# Fitting an antibody Fv to a bacterial DUF4160 protein

A tyrosine stands at the end of a helix in this bacterial DUF4160 domain-containing protein, within reach of both chains of an antibody Fv. The helix is rich in aromatic and aliphatic side chains, and a more polar loop follows it.

Target sequence: MPKLFEYLGIIIMFYSNEHEPIHVHGKFQGMESKAELIIIDGKLVDILIKEVRGKRPLEPAKQKDFKEFVAAFSDQIIQRWIDYFVYHKSITCIHIEGRVKR

Starting Fv: VH: QVQLVQSGAEVKKPGSSVKVSCKASGYTFSKSLISWVRQAPGQGLEYLGYILNIYIITNYNEKFKGRVTITADKSTSTAYMELSSLRSEDTAVYYCARHSMRTAGDEPKNVWGQGTMVTVSS VL: DVVMTQSPLSLPVTLGQPASISCRSSQSLVDELGESMLNWFQQRPGQSPRRLIYKASNRDSGVPDRFSGSGSGTDFTLKISRVEAEDVGVYYCMQIEKSPYTFGQGTKLEIK

In silico complex, binder last:
Amino acid sequence: MPKLFEYLGIIIMFYSNEHEPIHVHGKFQGMESKAELIIIDGKLVDILIKEVRGKRPLEPAKQKDFKEFVAAFSDQIIQRWIDYFVYHKSITCIHIEGRVKR
Amino acid sequence: QVQLVQSGAEVKKPGSSVKVSCKASGYTFSKSLISWVRQAPGQGLEYLGYILNIYIITNYNEKFKGRVTITADKSTSTAYMELSSLRSEDTAVYYCARHSMRTAGDEPKNVWGQGTMVTVSS
Amino acid sequence: DVVMTQSPLSLPVTLGQPASISCRSSQSLVDELGESMLNWFQQRPGQSPRRLIYKASNRDSGVPDRFSGSGSGTDFTLKISRVEAEDVGVYYCMQIEKSPYTFGQGTKLEIK
């Protein structure tokens, strides 16, 4: 399960589940939420924040930070998903400095 | 077992277009990336582009941008490659290939169609 | 575009003898953790290509162990420890690090 980014203390990562939409998990201080990327005809149309079974969700402020990051970096997340899951490339965690553009 | 069966050979005139189909058998069509590669007679392999079937995410070799369109139909488990404004230089065997997606413990797999000869002559 | 250069382009080999095919890329093919995104394909006469090696050195399922891949970065080698009659065909390297993905020119292996 590769880590993709670290943003404002949130670790953003893939989980191995080829049966679900493209998704990333945000982990912060033992709390965890999932962001599903809804892609229709090759275009991102929505990001759905969901709970992870057996985990407390991110607190509202951190969940907002998580969703904003996923929206801002969606193209990079999608490309890294293809690289990892289809082309079997290794990826490393990128530390993101500062806040992303809304 | 995954198999890719392509449509039959075609003879085309310059300036026309061709649409080659690639039918997958198996439960995993939507869990794959289909790439397209061509091979001119007596020559090497050339990459055209891909489609990630589950999301209809495409990527094209810039050399063919504007002339190649790759699509998929989940209901028939079929991917398509259409090449327009055909020239004699487009005479080639066109292949589709499936790239498996990584899963826990799975080894990656790569399966090719049988190829489709497209002949462009005046 | 990443240019892939194979050597030799024609490779006559005596049955049972080793064969070695070189592939060089114009740019490094290493991914973020240093694995080389280089595949090797075999195309037997009249057949579709078949992947032999992925990520420079990993044999695909069902590929005989006489095939091996090595190298990293920009320089890669496919070796066949003992050539068999069924090994006749054209061998291609392919890079999948940077789009558009590109192939080498091919190396035609023949039995002399």

All structures here are predicted, and the effect of each substitution is judged from the computed interface, with nothing measured. Numbering is sequential along each chain. Binder residues carry VH or VL, and all others belong to the target.

That tyrosine, Tyr87, initially meets VH Leu33, VL Ile96 and VL Tyr101. CDR-H2 covers Trp81 and Ile82 on the helix and reaches across to Ile22 and Ile39. CDR-H3 lies against Tyr84 to His88, while CDR-L1 follows the loop from Lys89 to Thr92. Each round modifies the parent sequence, meaning the best design so far.

## Round 1: VH Arg102→Lys

Lysine at VH 102 leaves predicted binding about the same, and the parent sequence stays. This CDR-H3 residue still rests against Tyr84, Phe85 and His88 and keeps its main-chain hydrogen bond with Phe85. Arginine's bonds to the backbone of Tyr84 and His88 disappear, while VH Lys31 gains one to the Glu18 backbone. The lost bonds may be dispensable, or the gain may offset them.

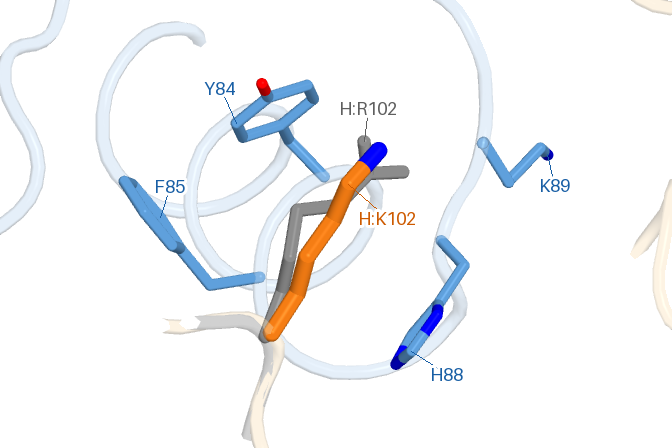
VH Arg102→Lys, with the old side chain in gray, the new one in orange, and target Tyr84, Phe85, His88 and Lys89 in blue. These views use one predicted model apiece and draw its polar contacts as dashes; the discussion ignores those that don't recur across predictions.

## Round 2: VH Tyr55→Phe + VL Tyr101→Gly

With phenylalanine at VH 55 and glycine at VL 101, the modelled interface holds about level, and neither is kept. In CDR-H2, the new ring retains Ile22 and Ile39 and trades Pro21 for Trp81, but the hydrogen bonds to Ile22 and Gly42 go. Glycine in CDR-L3 gives up Tyr87, and VH Ile57 leaves Ile39. Fresh packing on Trp81, which VH Ile54 also reaches, may compensate.

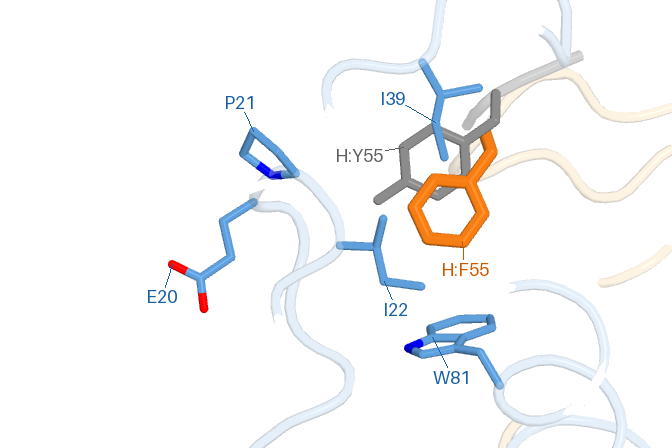
VH Tyr55→Phe beside target Pro21, Ile22, Ile39 and Trp81.

## Round 3: VH Tyr55→Leu + VH Arg102→Thr

Leucine at VH 55 together with threonine at VH 102 is predicted to bind far worse, and the pair is dropped. The Fv cannot be placed reliably, so there are no new contacts to read. Since phenylalanine and lysine are tolerated at these positions, the cost plausibly comes from losing the aromatic ring, the long cationic side chain, or both.

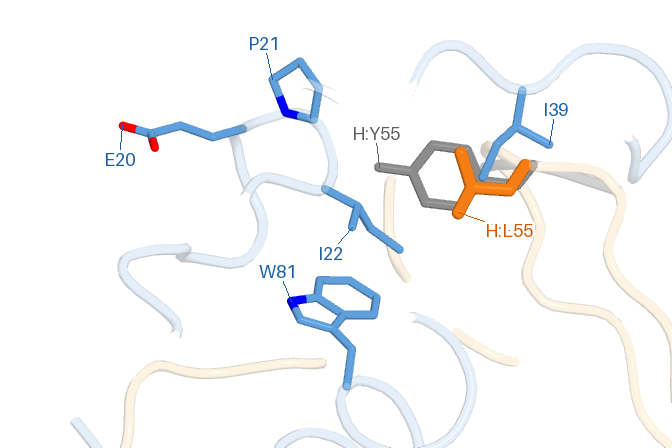
VH Tyr55→Leu, shown with target Pro21, Ile22, Ile39 and Trp81.

## Round 4: VH Met101→Ile + VL Leu33→Lys

With isoleucine at VH 101 and lysine at VL 33, the modelled interface improves, and this becomes the parent sequence. The isoleucine, in CDR-H3, keeps methionine's contact with Trp81 but not Val86. The lysine, in CDR-L1, keeps Ser90 but not Thr92. VH Arg102 gains hydrogen bonds to Asn17 and Tyr84 and loses its bond to His88. VH Tyr55 also slips off Pro21, and the salt bridge from VL Glu97 to Lys89 opens.

These contacts do not readily explain the gain. A β-branched residue might steady CDR-H3, and lysine might suit the polar target loop, but neither effect is isolated.

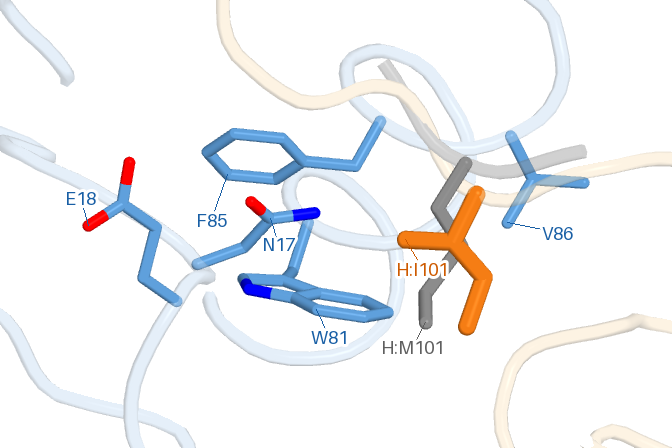
VH Met101→Ile near target Asn17, Trp81, Phe85 and Val86.

## Round 5: VL Tyr101→His

Histidine at VL 101 is expected to enhance affinity and is carried forward. Like tyrosine, it sits against Tyr87. The salt bridge between VL Glu97 and Lys89 returns, while VH Tyr50 loses its packing against Ile82. This substitution earns the credit alone, perhaps because a smaller polar ring fits the end of the helix more comfortably.

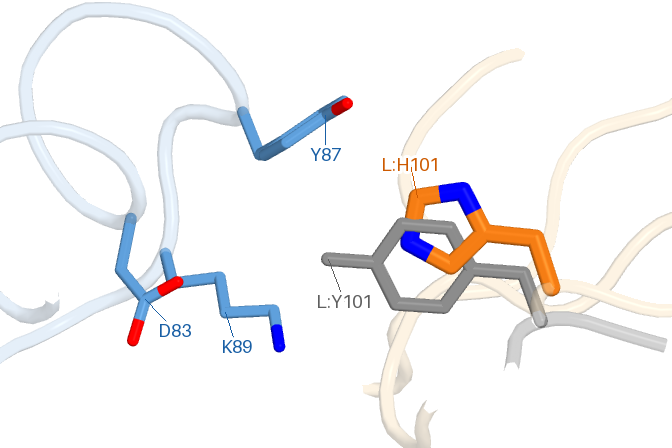
VL Tyr101→His with target Asp83, Tyr87 and Lys89.

## Round 6: VH Asn110→Glu + VL Glu97→Gln

Glutamate at VH 110 and glutamine at VL 97 are together predicted to boost binding, and both enter the parent sequence. VH 110, in CDR-H3, has no lasting target contact before or after. The glutamine, in CDR-L3, gives up the salt bridge to Lys89 but preserves the backbone hydrogen bond. Meanwhile VH Ile56 gains a main-chain bond with Gly42, and VL Glu32 gains contact with Ile91. The salt bridge appears unnecessary, and the benefit may be indirect.

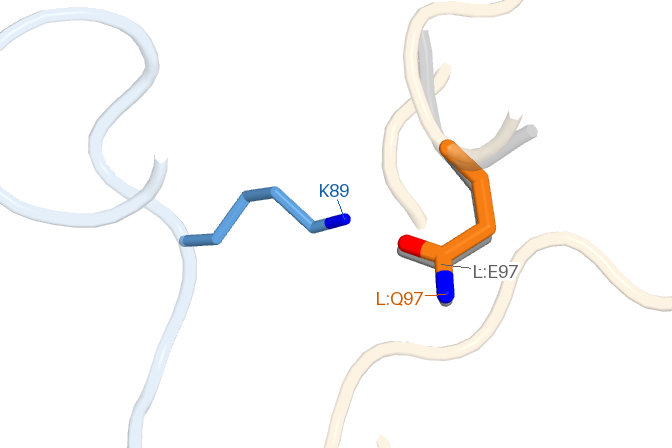
VL Glu97→Gln next to target Lys89.

## Round 7: VH Leu33→Arg + VH Glu107→Ser

With arginine at VH 33 and serine at VH 107, the modelled interface deteriorates sharply, so the parent sequence stands. Arginine inherits leucine's CDR-H1 contacts with Val86 and Tyr87, and VH 107 only grazes His88 in either form. Among other shifts, VH Leu52 moves from Ile82 to Val86 and VL Glu32 leaves Ile91. Putting a charge against a hydrophobic surface is a likely cost, though the serine may contribute.

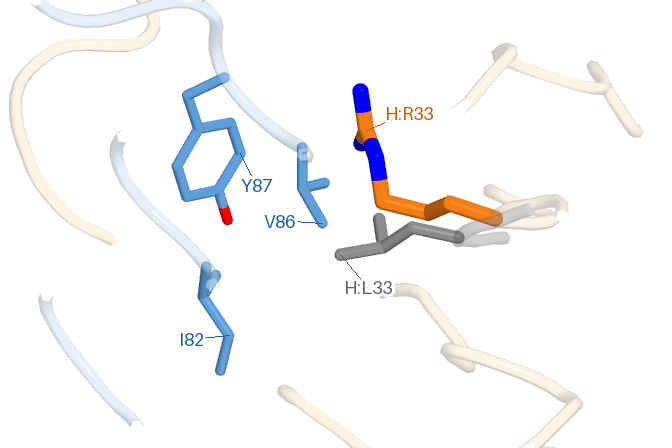
VH Leu33→Arg beside target Ile82, Val86 and Tyr87.

## Round 8: VL Lys33→Trp + VL Lys55→Thr

Tryptophan at VL 33 plus threonine at VL 55 is expected to reduce affinity greatly and is set aside. In the parent sequence, VL Lys33 touches Ser90 and Thr92 and hydrogen-bonds to the Ile91 backbone. Tryptophan spreads over Arg80, Lys89, Ile91, Thr92 and Ile94 and bonds to the Thr92 backbone, while neighbouring VL Glu32 loses its bonds to Thr92 and its contact with Ile91. In CDR-L2, threonine lacks lysine's bond to the His88 backbone. The extra packing apparently cannot repay the disrupted polar contacts.

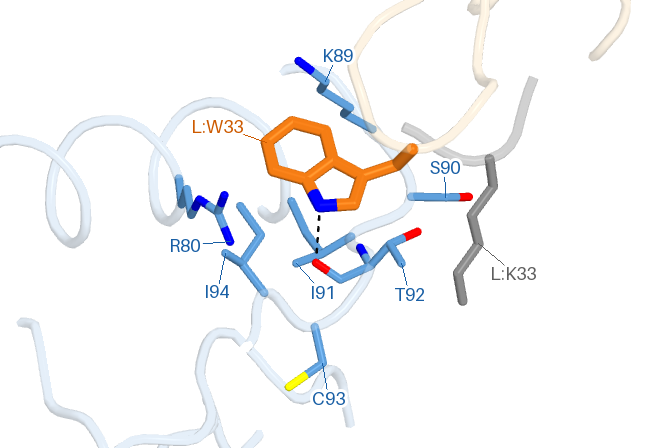
VL Lys33→Trp with target Arg80 and the stretch from Lys89 to Ile94.

## Round 9: VH Leu33→Phe + VH Asp106→Asn

Phenylalanine at VH 33 with asparagine at VH 106 is expected to hurt, and neither is retained. The ring keeps Val86 and Tyr87 and extends to Ile82, which VH Leu52 then loses. VH 106 stays at the fringe of His88. The larger side chain may simply displace a useful neighbour, although the lost charge in CDR-H3 could also matter.

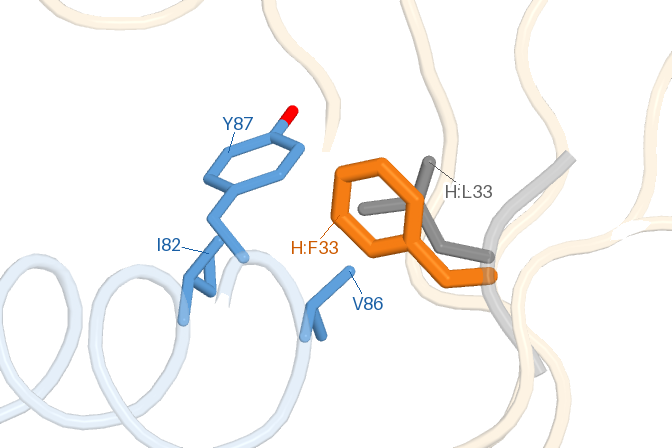
VH Leu33→Phe beside target Ile82, Val86 and Tyr87.

## Round 10: VH Ile56→Leu

Leucine at VH 56 makes no real difference to predicted binding and is not adopted. Either isomer lies against Asp41. The main-chain bond with Gly42 is lost, but VH Ile57 now touches that glycine, suggesting some play in this part of CDR-H2.

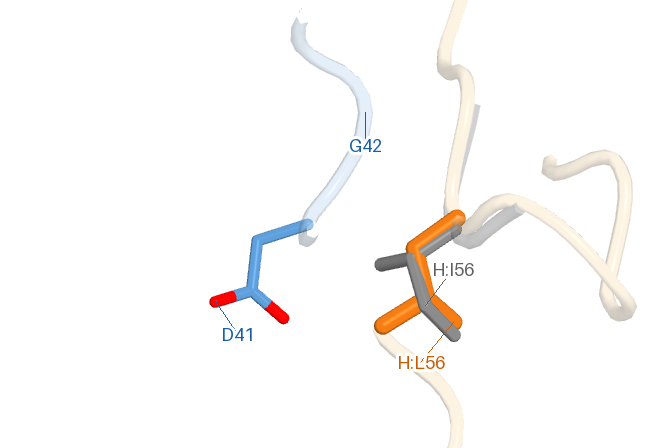
VH Ile56→Leu near target Asp41 and Gly42.

## Round 11: VH Thr103→Ser + VH Pro108→Arg

Serine at VH 103 and arginine at VH 108 are jointly predicted to diminish binding, and the parent sequence remains. Threonine only brushes Asn17 and Glu18, and serine just Asn17. Proline rests against His88, which arginine hardly reaches. Losing that contact or proline's restraint on CDR-H3 could explain the decline, despite a new contact between VH Ile101 and Phe85.

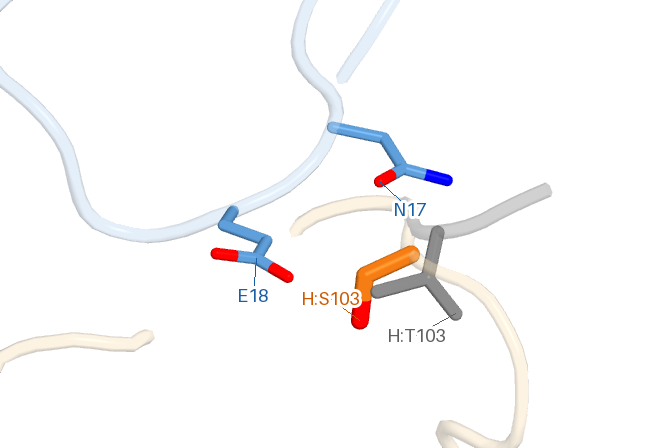
VH Thr103→Ser with target Asn17 and Glu18.

## Round 12: VH Ser100→Ala

Expected affinity is essentially unchanged with alanine at VH 100, so serine stays. Both sit at the margin of Phe85 and Val86. Changes elsewhere seem to cancel: His88, for instance, loses VH Pro108 but gains a hydrogen bond from VH Glu107 and packing from VL Lys55.

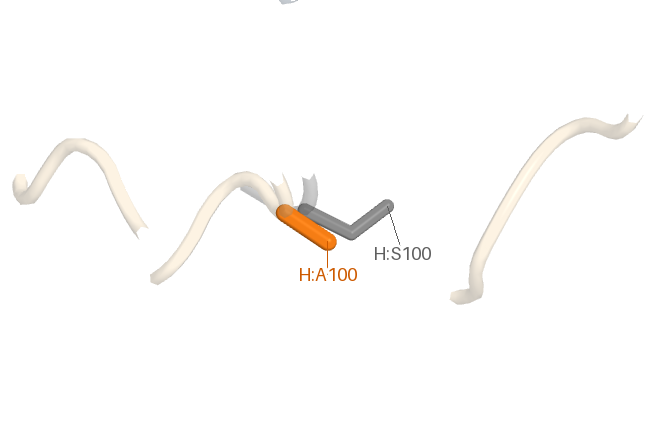
VH Ser100→Ala, with no target residue near enough to draw.

## Round 13: VH Tyr50→Trp + VH Leu52→Val

The variant with tryptophan at VH 50 and valine at VH 52 is predicted to bind worse and is discarded. Tryptophan settles against Ile82, which tyrosine only skims. The shorter valine keeps Ile82 but loses Trp81. VH Lys31 picks up Trp81, yet this apparently does not make up for the altered fit of CDR-H2 on the helix.

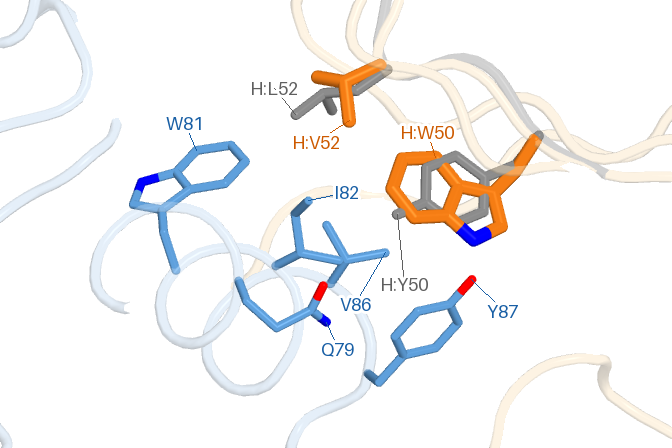
VH Tyr50→Trp + VH Leu52→Val with target Gln79, Trp81, Ile82, Val86 and Tyr87.

## Round 14: VH Lys109→Asp

Aspartate at VH 109 is expected neither to help nor to hurt, and lysine remains. Neither residue makes a persistent target contact, which probably explains why reversing this CDR-H3 charge matters so little.

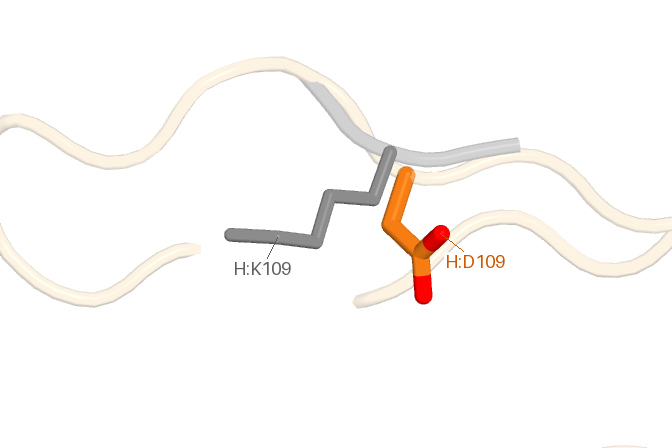
VH Lys109→Asp, with no target residue within drawing range.

## Round 15: VH Tyr50→Asn + VH Leu52→Val

With asparagine at VH 50 and valine at VH 52, the modelled interface deteriorates, and the pair is not kept. Asparagine adds a hydrogen bond to Tyr87, and valine here touches both Trp81 and Ile82, so lost contacts do not explain the result. Valine is shared with round 13 and may fit less snugly than leucine, but both variants also remove VH Tyr50.

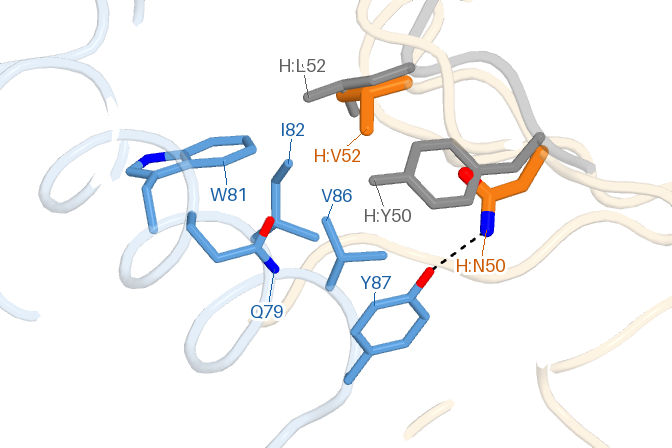
VH Tyr50→Asn + VH Leu52→Val with target Gln79, Trp81, Ile82, Val86 and Tyr87.

## The resulting design

The best design comes from round 6 and carries VH Met101→Ile + VH Asn110→Glu + VL Leu33→Lys + VL Glu97→Gln + VL Tyr101→His. It is predicted to bind far better than the starting Fv, although confidence in its modelled interface is moderate.

Final Fv: VH: QVQLVQSGAEVKKPGSSVKVSCKASGYTFSKSLISWVRQAPGQGLEYLGYILNIYIITNYNEKFKGRVTITADKSTSTAYMELSSLRSEDTAVYYCARHSIRTAGDEPKEVWGQGTMVTVSS VL: DVVMTQSPLSLPVTLGQPASISCRSSQSLVDEKGESMLNWFQQRPGQSPRRLIYKASNRDSGVPDRFSGSGSGTDFTLKISRVEAEDVGVYYCMQIQKSPHTFGQGTKLEIK

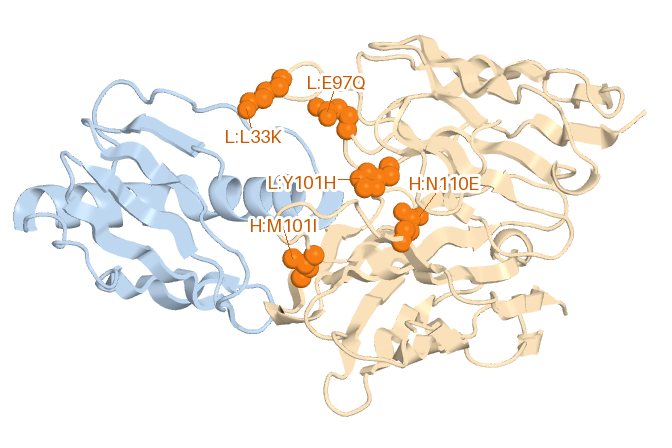
The whole final complex, with the target in pale blue, the Fv in pale orange and the substituted side chains as orange spheres.

## What this target wants from a binder

Against Trp81, Ile82, Val86 and Tyr87, the predictions favor medium-sized aliphatic side chains: leucine at VH 33 and VH 52, and isoleucine at VH 101. Histidine at VL 101, beside Tyr87, is the only gain traced to a single substitution. They also favor an aromatic ring at VH 55 against Ile22 and Ile39, and a long basic residue at VH 102 along Tyr84, Phe85 and His88.

The loop from His88 to Thr92 appears to want hydrogen-bond partners, particularly for its backbone, supplied by VL Asp31, VL Glu32, VL Lys33 and VL Lys55. VL Glu32 also pairs with Arg80, whereas VL 97 can do without a charge.

The warnings all come from paired substitutions, so individual blame is uncertain. The predictions disfavor charge or bulk at VH 33, shrinking VH 55 and VH 102 together, replacing VH Tyr50 and VH Leu52 together, removing VH Pro108, and trading the VL lysines' hydrogen bonds for broader packing.